Engineer: The target is a DUF2190 domain-containing protein from an uncultured Caudovirales phage. How does a nanobody grip a site that mixes strand backbone, greasy side chains and acids?

Target: MAFSENMSTRSYVTSAAVSQFRFIVMTNGLAAHVGTAGARADAVSITDASASGKSVAGAFIGRVTVTAGGTISKGGVVSSNASGQAIAATTGHIIMGTALEDAVSGQVISIDLRLDGTAA

Starting nanobody: QVQLAESGGGLVQAGGSLRLSCAASGRTSNILQMGWFRQAPGKERDFVAGINVKDGSTYYADSVKGRFTITRDNYKNTLYLQMDSLKPEDTAVYYCKGKLLDESLTSYSEVWGQGTLVTVSS

A model of the two together, with the target as the first chain:
């Protein structure tokens, strides 16, 4: 099924390389992958950046595409792993969204982003 | 627009091999991932294998790991599924799928082939 999403995106300067379709966090205004499993992210990268000091675009509202870092069931809540990839949320993880399709590690999937800070 | 055409299905004895092909044509530059799914009679379409077009990395359903190999010929825009050590439970219609990234870079659309039947007899 094709989706058309709200274009609520911003450009961010990177503090490290950022791969496309990863959860990212802003620290002192600079973007990097989420580095700790279950930690809160601020956005999902929709472009990539090869190094620090580059520009990356991030989406922070609505339906987005993210890389799976493990097995995910459709309808399940997801969190970030330590590389900014979506995983099935476990107890204590900040929920970053709901999966709209099943996934195995490496697959990109659609999620409905959720940025309210709720823990699983 | 992208069109996908599968070929290579047929009847094979358990323990045998088949190679499926999926030719992609049209506007193929925005294909993010390609993959194979299968649908057995009375069941939902299940994931089999996929490949990321940009970096060539592959991923597999557990049920086929070690037996099936997905590859892609970038020059021909053709996806392949080599199926070895086939079992009767692999009997299904096999579909090629492409995930096409839209211009917003936040969402994708899917395109499917028409399917090719694989029958594995015991």
């Amino acid at each position: 099924m094709a989706f058309s999403e709200n274009m609520s995106t911003r450009s961010y300067v990177t503090s490290a390389a950022v791969s496309q379709f990863r959860f990212i966090v802003m620290t002192n205004g600079l973007a990097a992958h989420v580095g700790t499993a279950g930690a809160r992210a601020d956005a999902v990268s929709i472009t990539d950046a090869s190094a620090s000091g580059k520009s990356v675009a991030g989406a922070f509202i609505g339906r987005v595409t993210v890389t799976a870092g493990g097995t995910i069931s459709k309808g399940g809540v997801v969190s970030s792993n330590a590389s900014g990839q979506a995983i099935a949320a476990t107890t204590g993880h900040i929920i970053m969204g709901t999966a709209l399709e099943d996934a195995v590690s490496g697959q990109v999937i659609s999620i409905d982003l959720r940025l309210d800070g709720t823990a699983a | 627009q992208v069109q996908l055409a599968e070929s290579g299905g047929g009847l094979v004895q358990a323990g045998g091999s088949l190679r499926l092909s999926c030719a992609a044509s049209g506007r193929t530059s925005n294909i993010l991932q390609m993959g194979w799914f299968r649908q057995a009679p009375g069941k939902e379409r299940d994931f089999v294998a996929g490949i990321n077009v940009k970096d060539g990395s592959t991923y597999y359903a557990d049920s086929v790991k070690g037996r099936f190999t997905i590859t892609r010929d970038n020059y021909k825009n053709t996806l392949y599924l080599q199926m070895d050590s086939l079992k009767p439970e692999d009997t299904a219609v096999y579909y090629c799928k492409g995930k096409l990234l839209d211009e917003s870079l936040t969402s994708y659309s899917e395109v499917w082939g028409q399917g090719t039947l694989v029958t594995v007899s015991s």

Analyst: It has to pair backbone groups, cover hydrocarbon and accommodate charge. Every structure and binding verdict here comes from computation, not measurement. Numbering is sequential along each chain, not an antibody scheme.

Engineer: Start in the binder's CDR3. Gain, loss or no change from Y108R?

Analyst: A large predicted loss. Tyr108 packs against target Thr65 and Ile109 and hydrogen-bonds to target Glu101. Arginine yields no reliable pose, so a positive charge apparently cannot replace the ring.

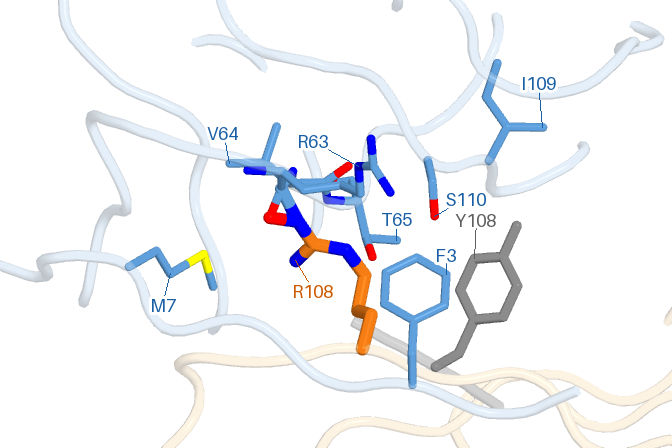
Y108R near target Thr65 and Ile109, with the old side chain gray, the new one orange and target residues blue. Only one of the repeated predictions is pictured each time, with dashes for its possible hydrogen bonds; the text counts only contacts that most of the models share.

Engineer: Is binding preserved with Q33E, in CDR1?

Analyst: No, it is predicted to fall sharply. Gln33 hydrogen-bonds to the backbone of target Gly106 and Val108. Glutamate lacks the amide's donor, which may explain why no dependable pose emerges.

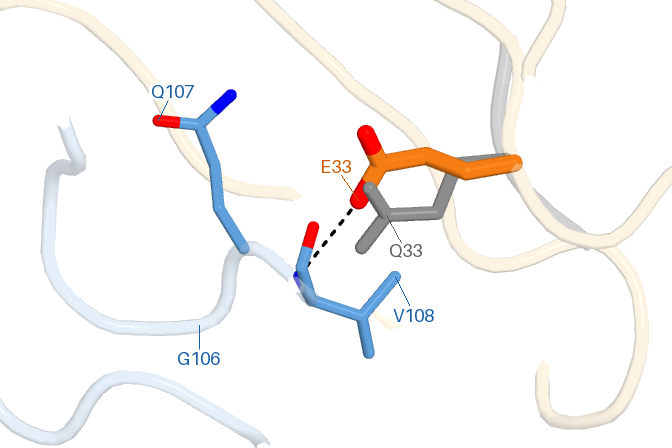
Q33E beside target Gly106, Gln107 and Val108.

Engineer: After Y108F, how well does it bind?

Analyst: About as well, by prediction, so the parent stays. The hydroxyl's bond goes and the binder shifts: Phe108 pairs backbones with target Glu5 and packs against target Met7, Phe21, Ile46, Val64 and Thr65. The hydroxyl seems dispensable.

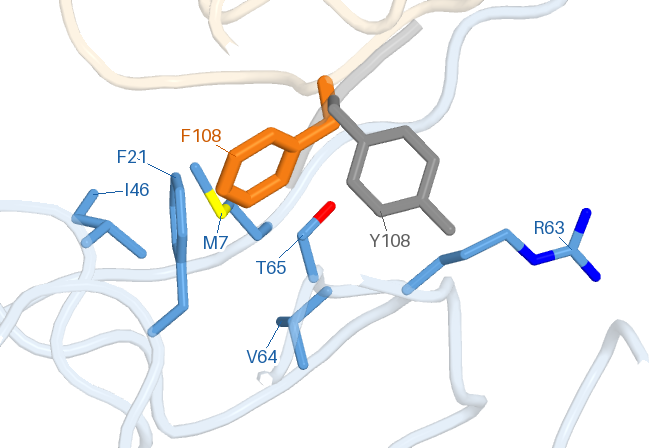
Y108F near target Met7, Phe21 and Thr65, with the old binder laid onto the new pose.

Engineer: What does Y108E bring?

Analyst: A heavy predicted loss, with no trustworthy pose. An acid gives up the ring's packing and may repel target Glu101. Neither charge suits this position.

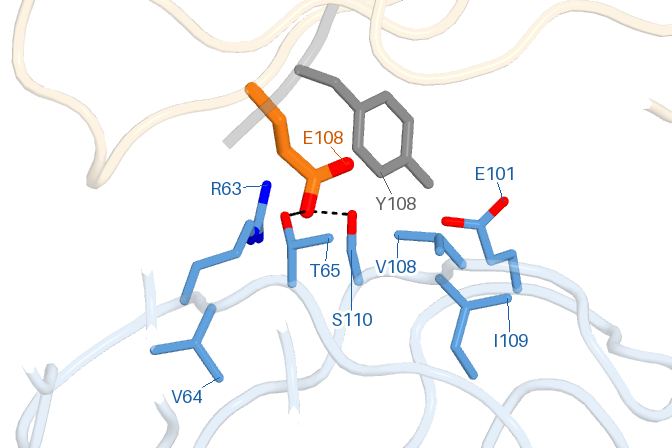
Y108E near target Thr65, Glu101 and Ile109.

Engineer: Does binding survive S109G, in CDR3?

Analyst: It is predicted to improve greatly, and this becomes the parent. Ser109 has no stable contact, while Gly109 grazes target Ala2, Phe3 and Ser4. The binder shifts: its Asn30 meets target Phe3, and its Lys97 and Lys99 form salt bridges with target Glu101 and Glu5, respectively. Glycine's small size or flexibility probably allows this fit.

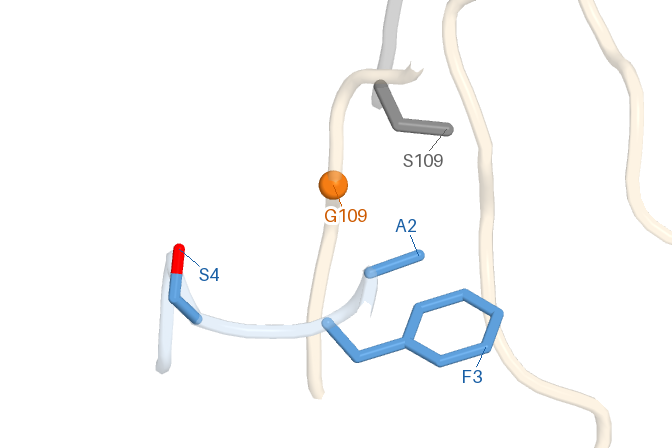
S109G beside target Ala2, Phe3 and Ser4.

Engineer: How does the new parent fare with K99L, in CDR3?

Analyst: Much worse, by prediction. Lys99 bridges target Glu5 and Glu101 and hydrogen-bonds to target Ser110. Leucine only packs against target Thr65, presumably leaving those acids less well compensated.

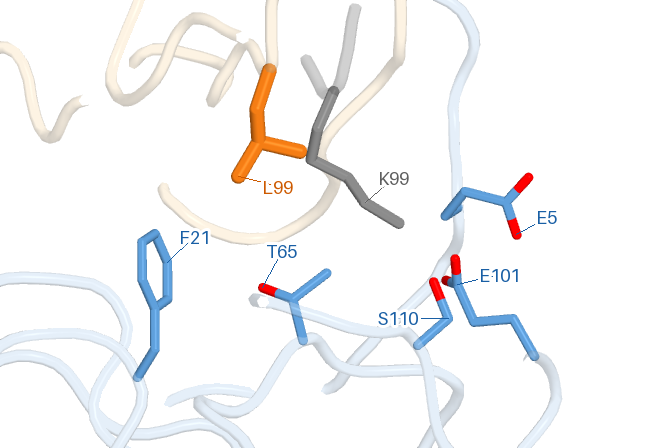
K99L among target Glu5, Thr65, Glu101 and Ser110.

Engineer: Gain, loss or no change from G109L?

Analyst: A large computed loss. Leucine still only brushes target Phe3 and Ser4, while binder Asn30 and Leu100 lose their hold on that Phe3. A side chain here seems to obstruct the fit.

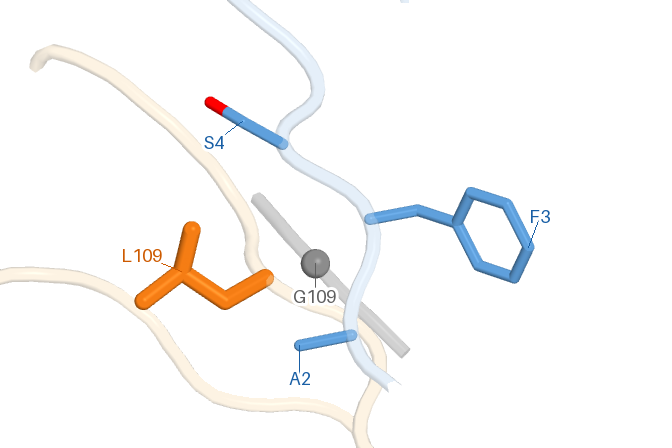
G109L beside target Ala2, Phe3 and Ser4.

Engineer: Is binding preserved with L105Y, in CDR3?

Analyst: Essentially yes, in the prediction, so the parent stands. Tyrosine keeps leucine's packing on target Ile46 and adds target Thr47, while binder Lys99 loses its bridge to target Glu101. There seems to be room, but no net reward.

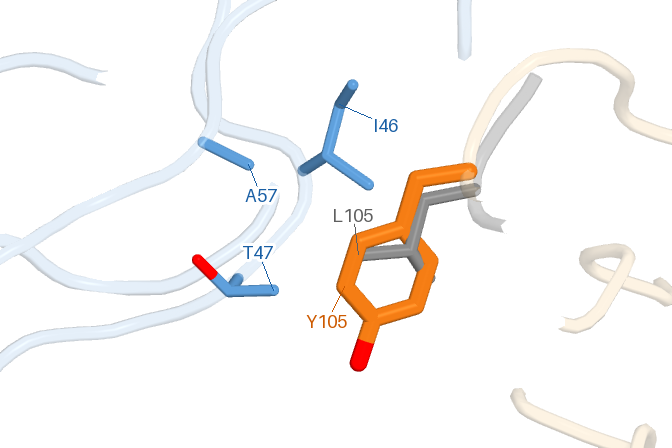
L105Y beside target Ile46, Thr47 and Ala57.

Engineer: After D102G, in the same loop, how well does it bind?

Analyst: Far less well, by prediction. Asp102 rests against target Phe3, whereas glycine makes no lasting contact. The binder shifts and its Lys99 leaves target Glu5. Lost packing or a floppier loop could be responsible.

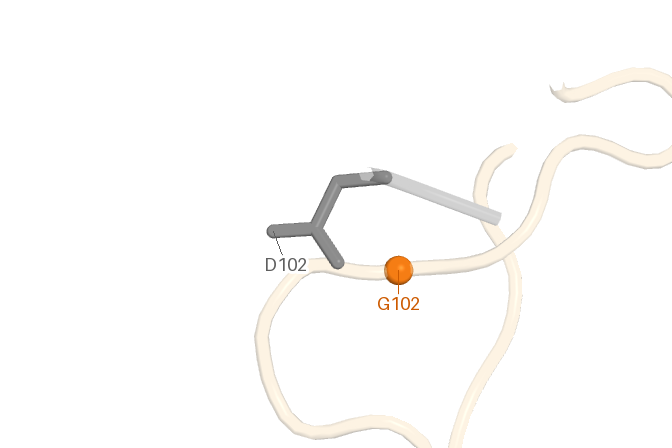
D102G, with the old binder laid onto the new pose and no target residue near enough to draw.

Engineer: Which way does the neighboring L101F go?

Analyst: Steeply down in predicted binding. Leu101 packs against target Ile46, and phenylalanine gives no credible pose. The rigid ring may not fit where a branched chain does.

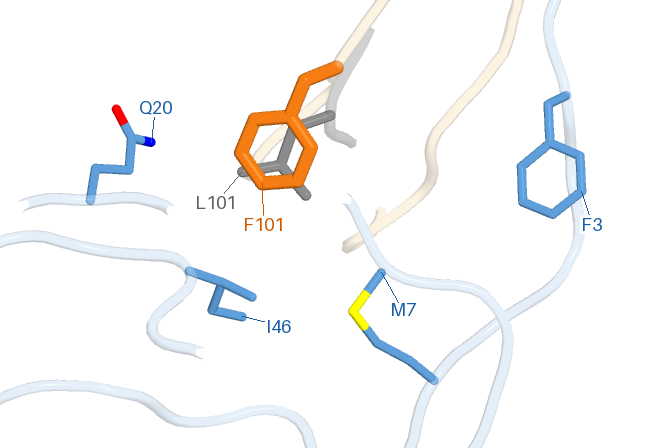
L101F near target Phe3, Met7, Gln20 and Ile46.

Engineer: Does binding hold with T106S, also in CDR3?

Analyst: No, the predicted drop is large. Thr106 pairs backbones with target Met7; serine loses that bond and the binder shifts. Threonine's branching probably favors the extended shape that pairing needs.

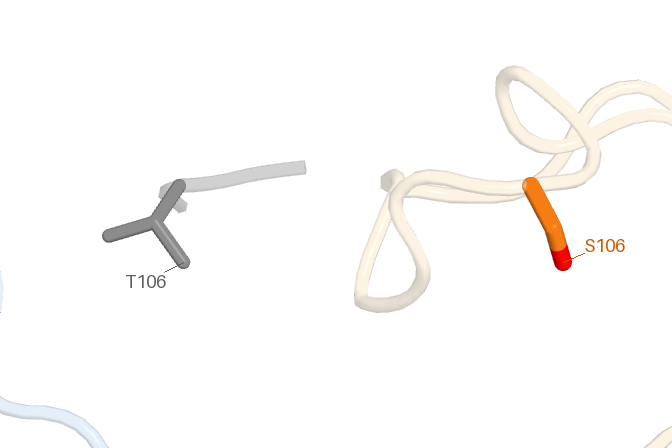
T106S, with the old binder laid onto the new pose and no target residue near enough to draw.

Engineer: And how well does it bind after T106M?

Analyst: It is expected to bind far worse. Methionine keeps the backbone bond and adds packing on target Thr9, Ile46 and Ala57, but binder Leu105 loses target Ile46 and binder Lys99 loses target Glu5. Both replacements lack threonine's compact branch, which may position the loop.

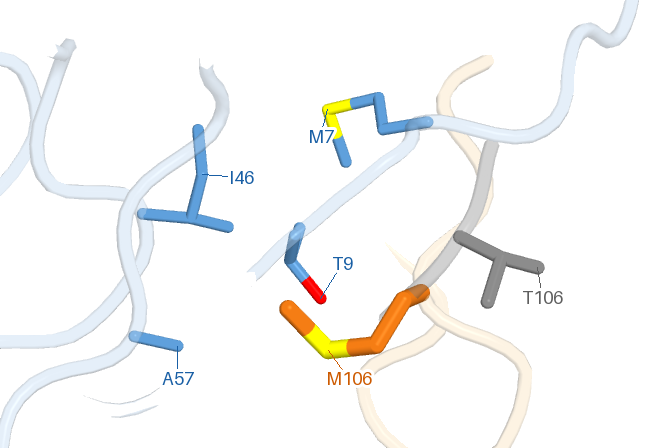
T106M among target Met7, Thr9, Ile46 and Ala57.

Engineer: Gain, loss or no change from S107Y, next along?

Analyst: A large predicted loss, with no convincing pose. Ser107 hydrogen-bonds to target Asn6 and the backbone of target Glu5. A ring is probably too bulky so close to that strand.

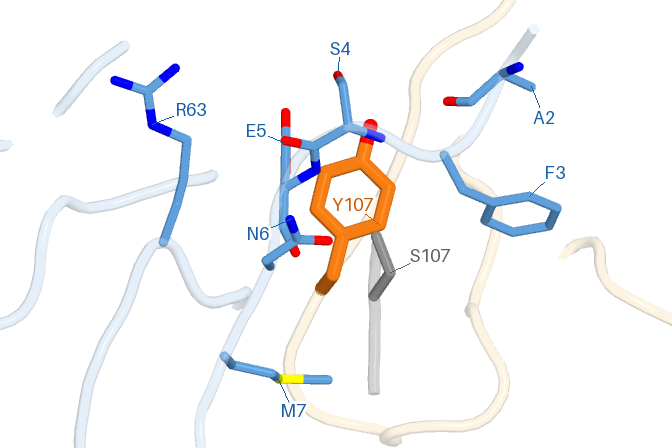
S107Y near target Glu5, Asn6 and Met7, with the variant laid onto the earlier pose.

Engineer: Is binding preserved with L32V, in CDR1?

Analyst: Preserved and improved, by prediction, so it joins the parent. Both residues pack against target Phe21. Binder Leu105 gains a backbone hydrogen bond to target Thr9, while binder Lys99 lets go of target Glu101. The shorter chain may ease the fit, though the contacts don't settle why.

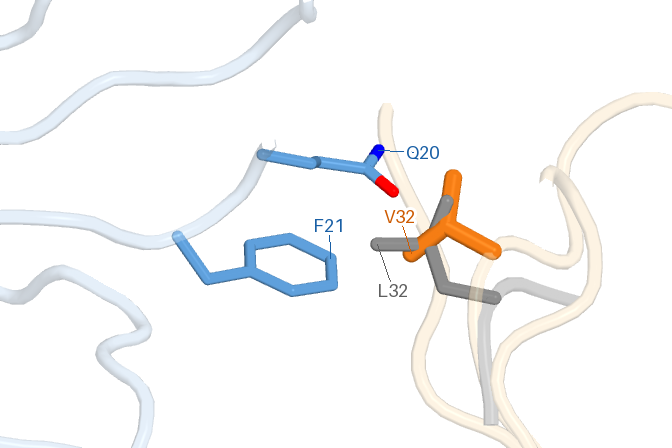
L32V beside target Gln20 and Phe21.

Engineer: How does that parent bind after L100F, in CDR3?

Analyst: Much less well, by prediction. Leu100 packs against target Phe3, but the ring finds no steady partner. Binder Asn30 also loses that Phe3, and binder Lys99 loses target Glu5, suggesting the bulk unsettles this end of the target.

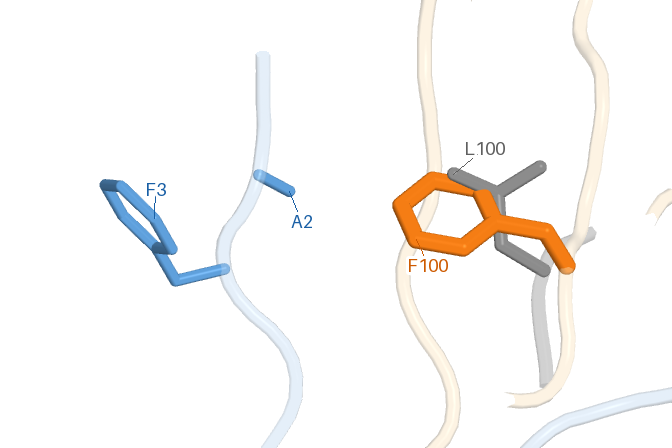
L100F near target Ala2 and Phe3.

Engineer: What comes of Y108W?

Analyst: A large predicted loss. Tryptophan keeps Tyr108's backbone pairing with target Ser4 and Glu5, but trades target Phe21 and Val64 for target Arg63 and Ser110. Binder Lys99 loses target Glu5, and binder Ser107 loses target Asn6. The larger ring probably disturbs its neighbors.

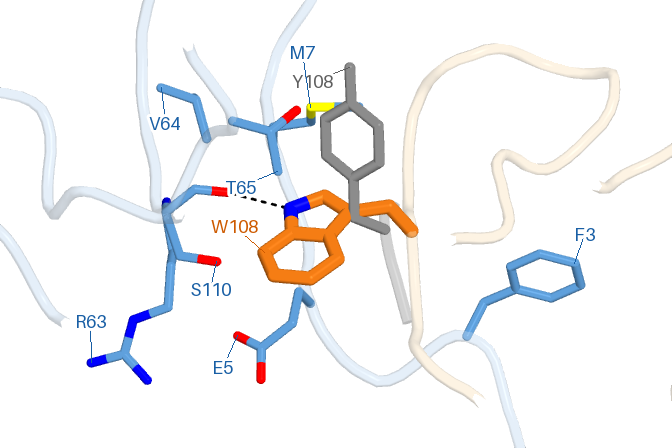
Y108W among target Glu5, Met7, Arg63, Thr65 and Ser110.

Engineer: Which design comes out best?

Analyst: S109G+L32V, predicted to bind far better than the start, with a confidently modelled interface.

Final nanobody: QVQLAESGGGLVQAGGSLRLSCAASGRTSNIVQMGWFRQAPGKERDFVAGINVKDGSTYYADSVKGRFTITRDNYKNTLYLQMDSLKPEDTAVYYCKGKLLDESLTSYGEVWGQGTLVTVSS

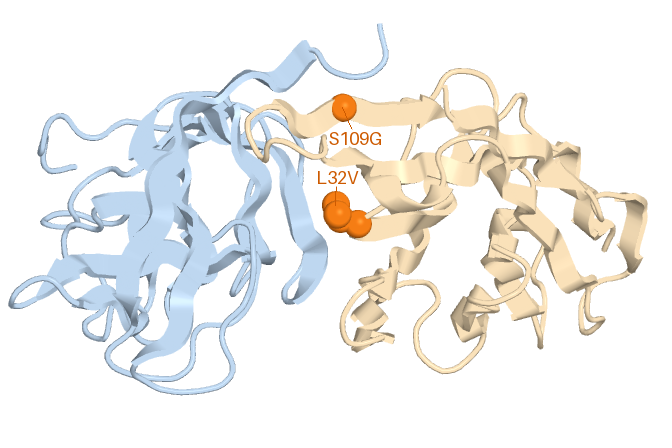
The final complex, target pale blue and binder pale orange, with side chains that differ from the start as orange spheres.

Engineer: So what does this target want?

Analyst: The predictions favor a CDR3 running along the target's N-terminal strand, with branched Thr106, small polar Ser107, a single aromatic ring at 108 and glycine at 109. Binder Lys99 should offer its charge to target Glu5; its bridge to target Glu101 looks expendable while binder Lys97 serves that acid.

They also favor binder Leu100 and Asp102 against target Phe3, binder Leu101 against target Ile46, and binder Val32 against target Phe21. Gln33 is preferred to an acid, and position 105 accepts leucine or tyrosine. In the binder, avoid charge at 108, trimming 102 or 106, and extra bulk at 100, 101 or 106 through 109, even where it adds contacts.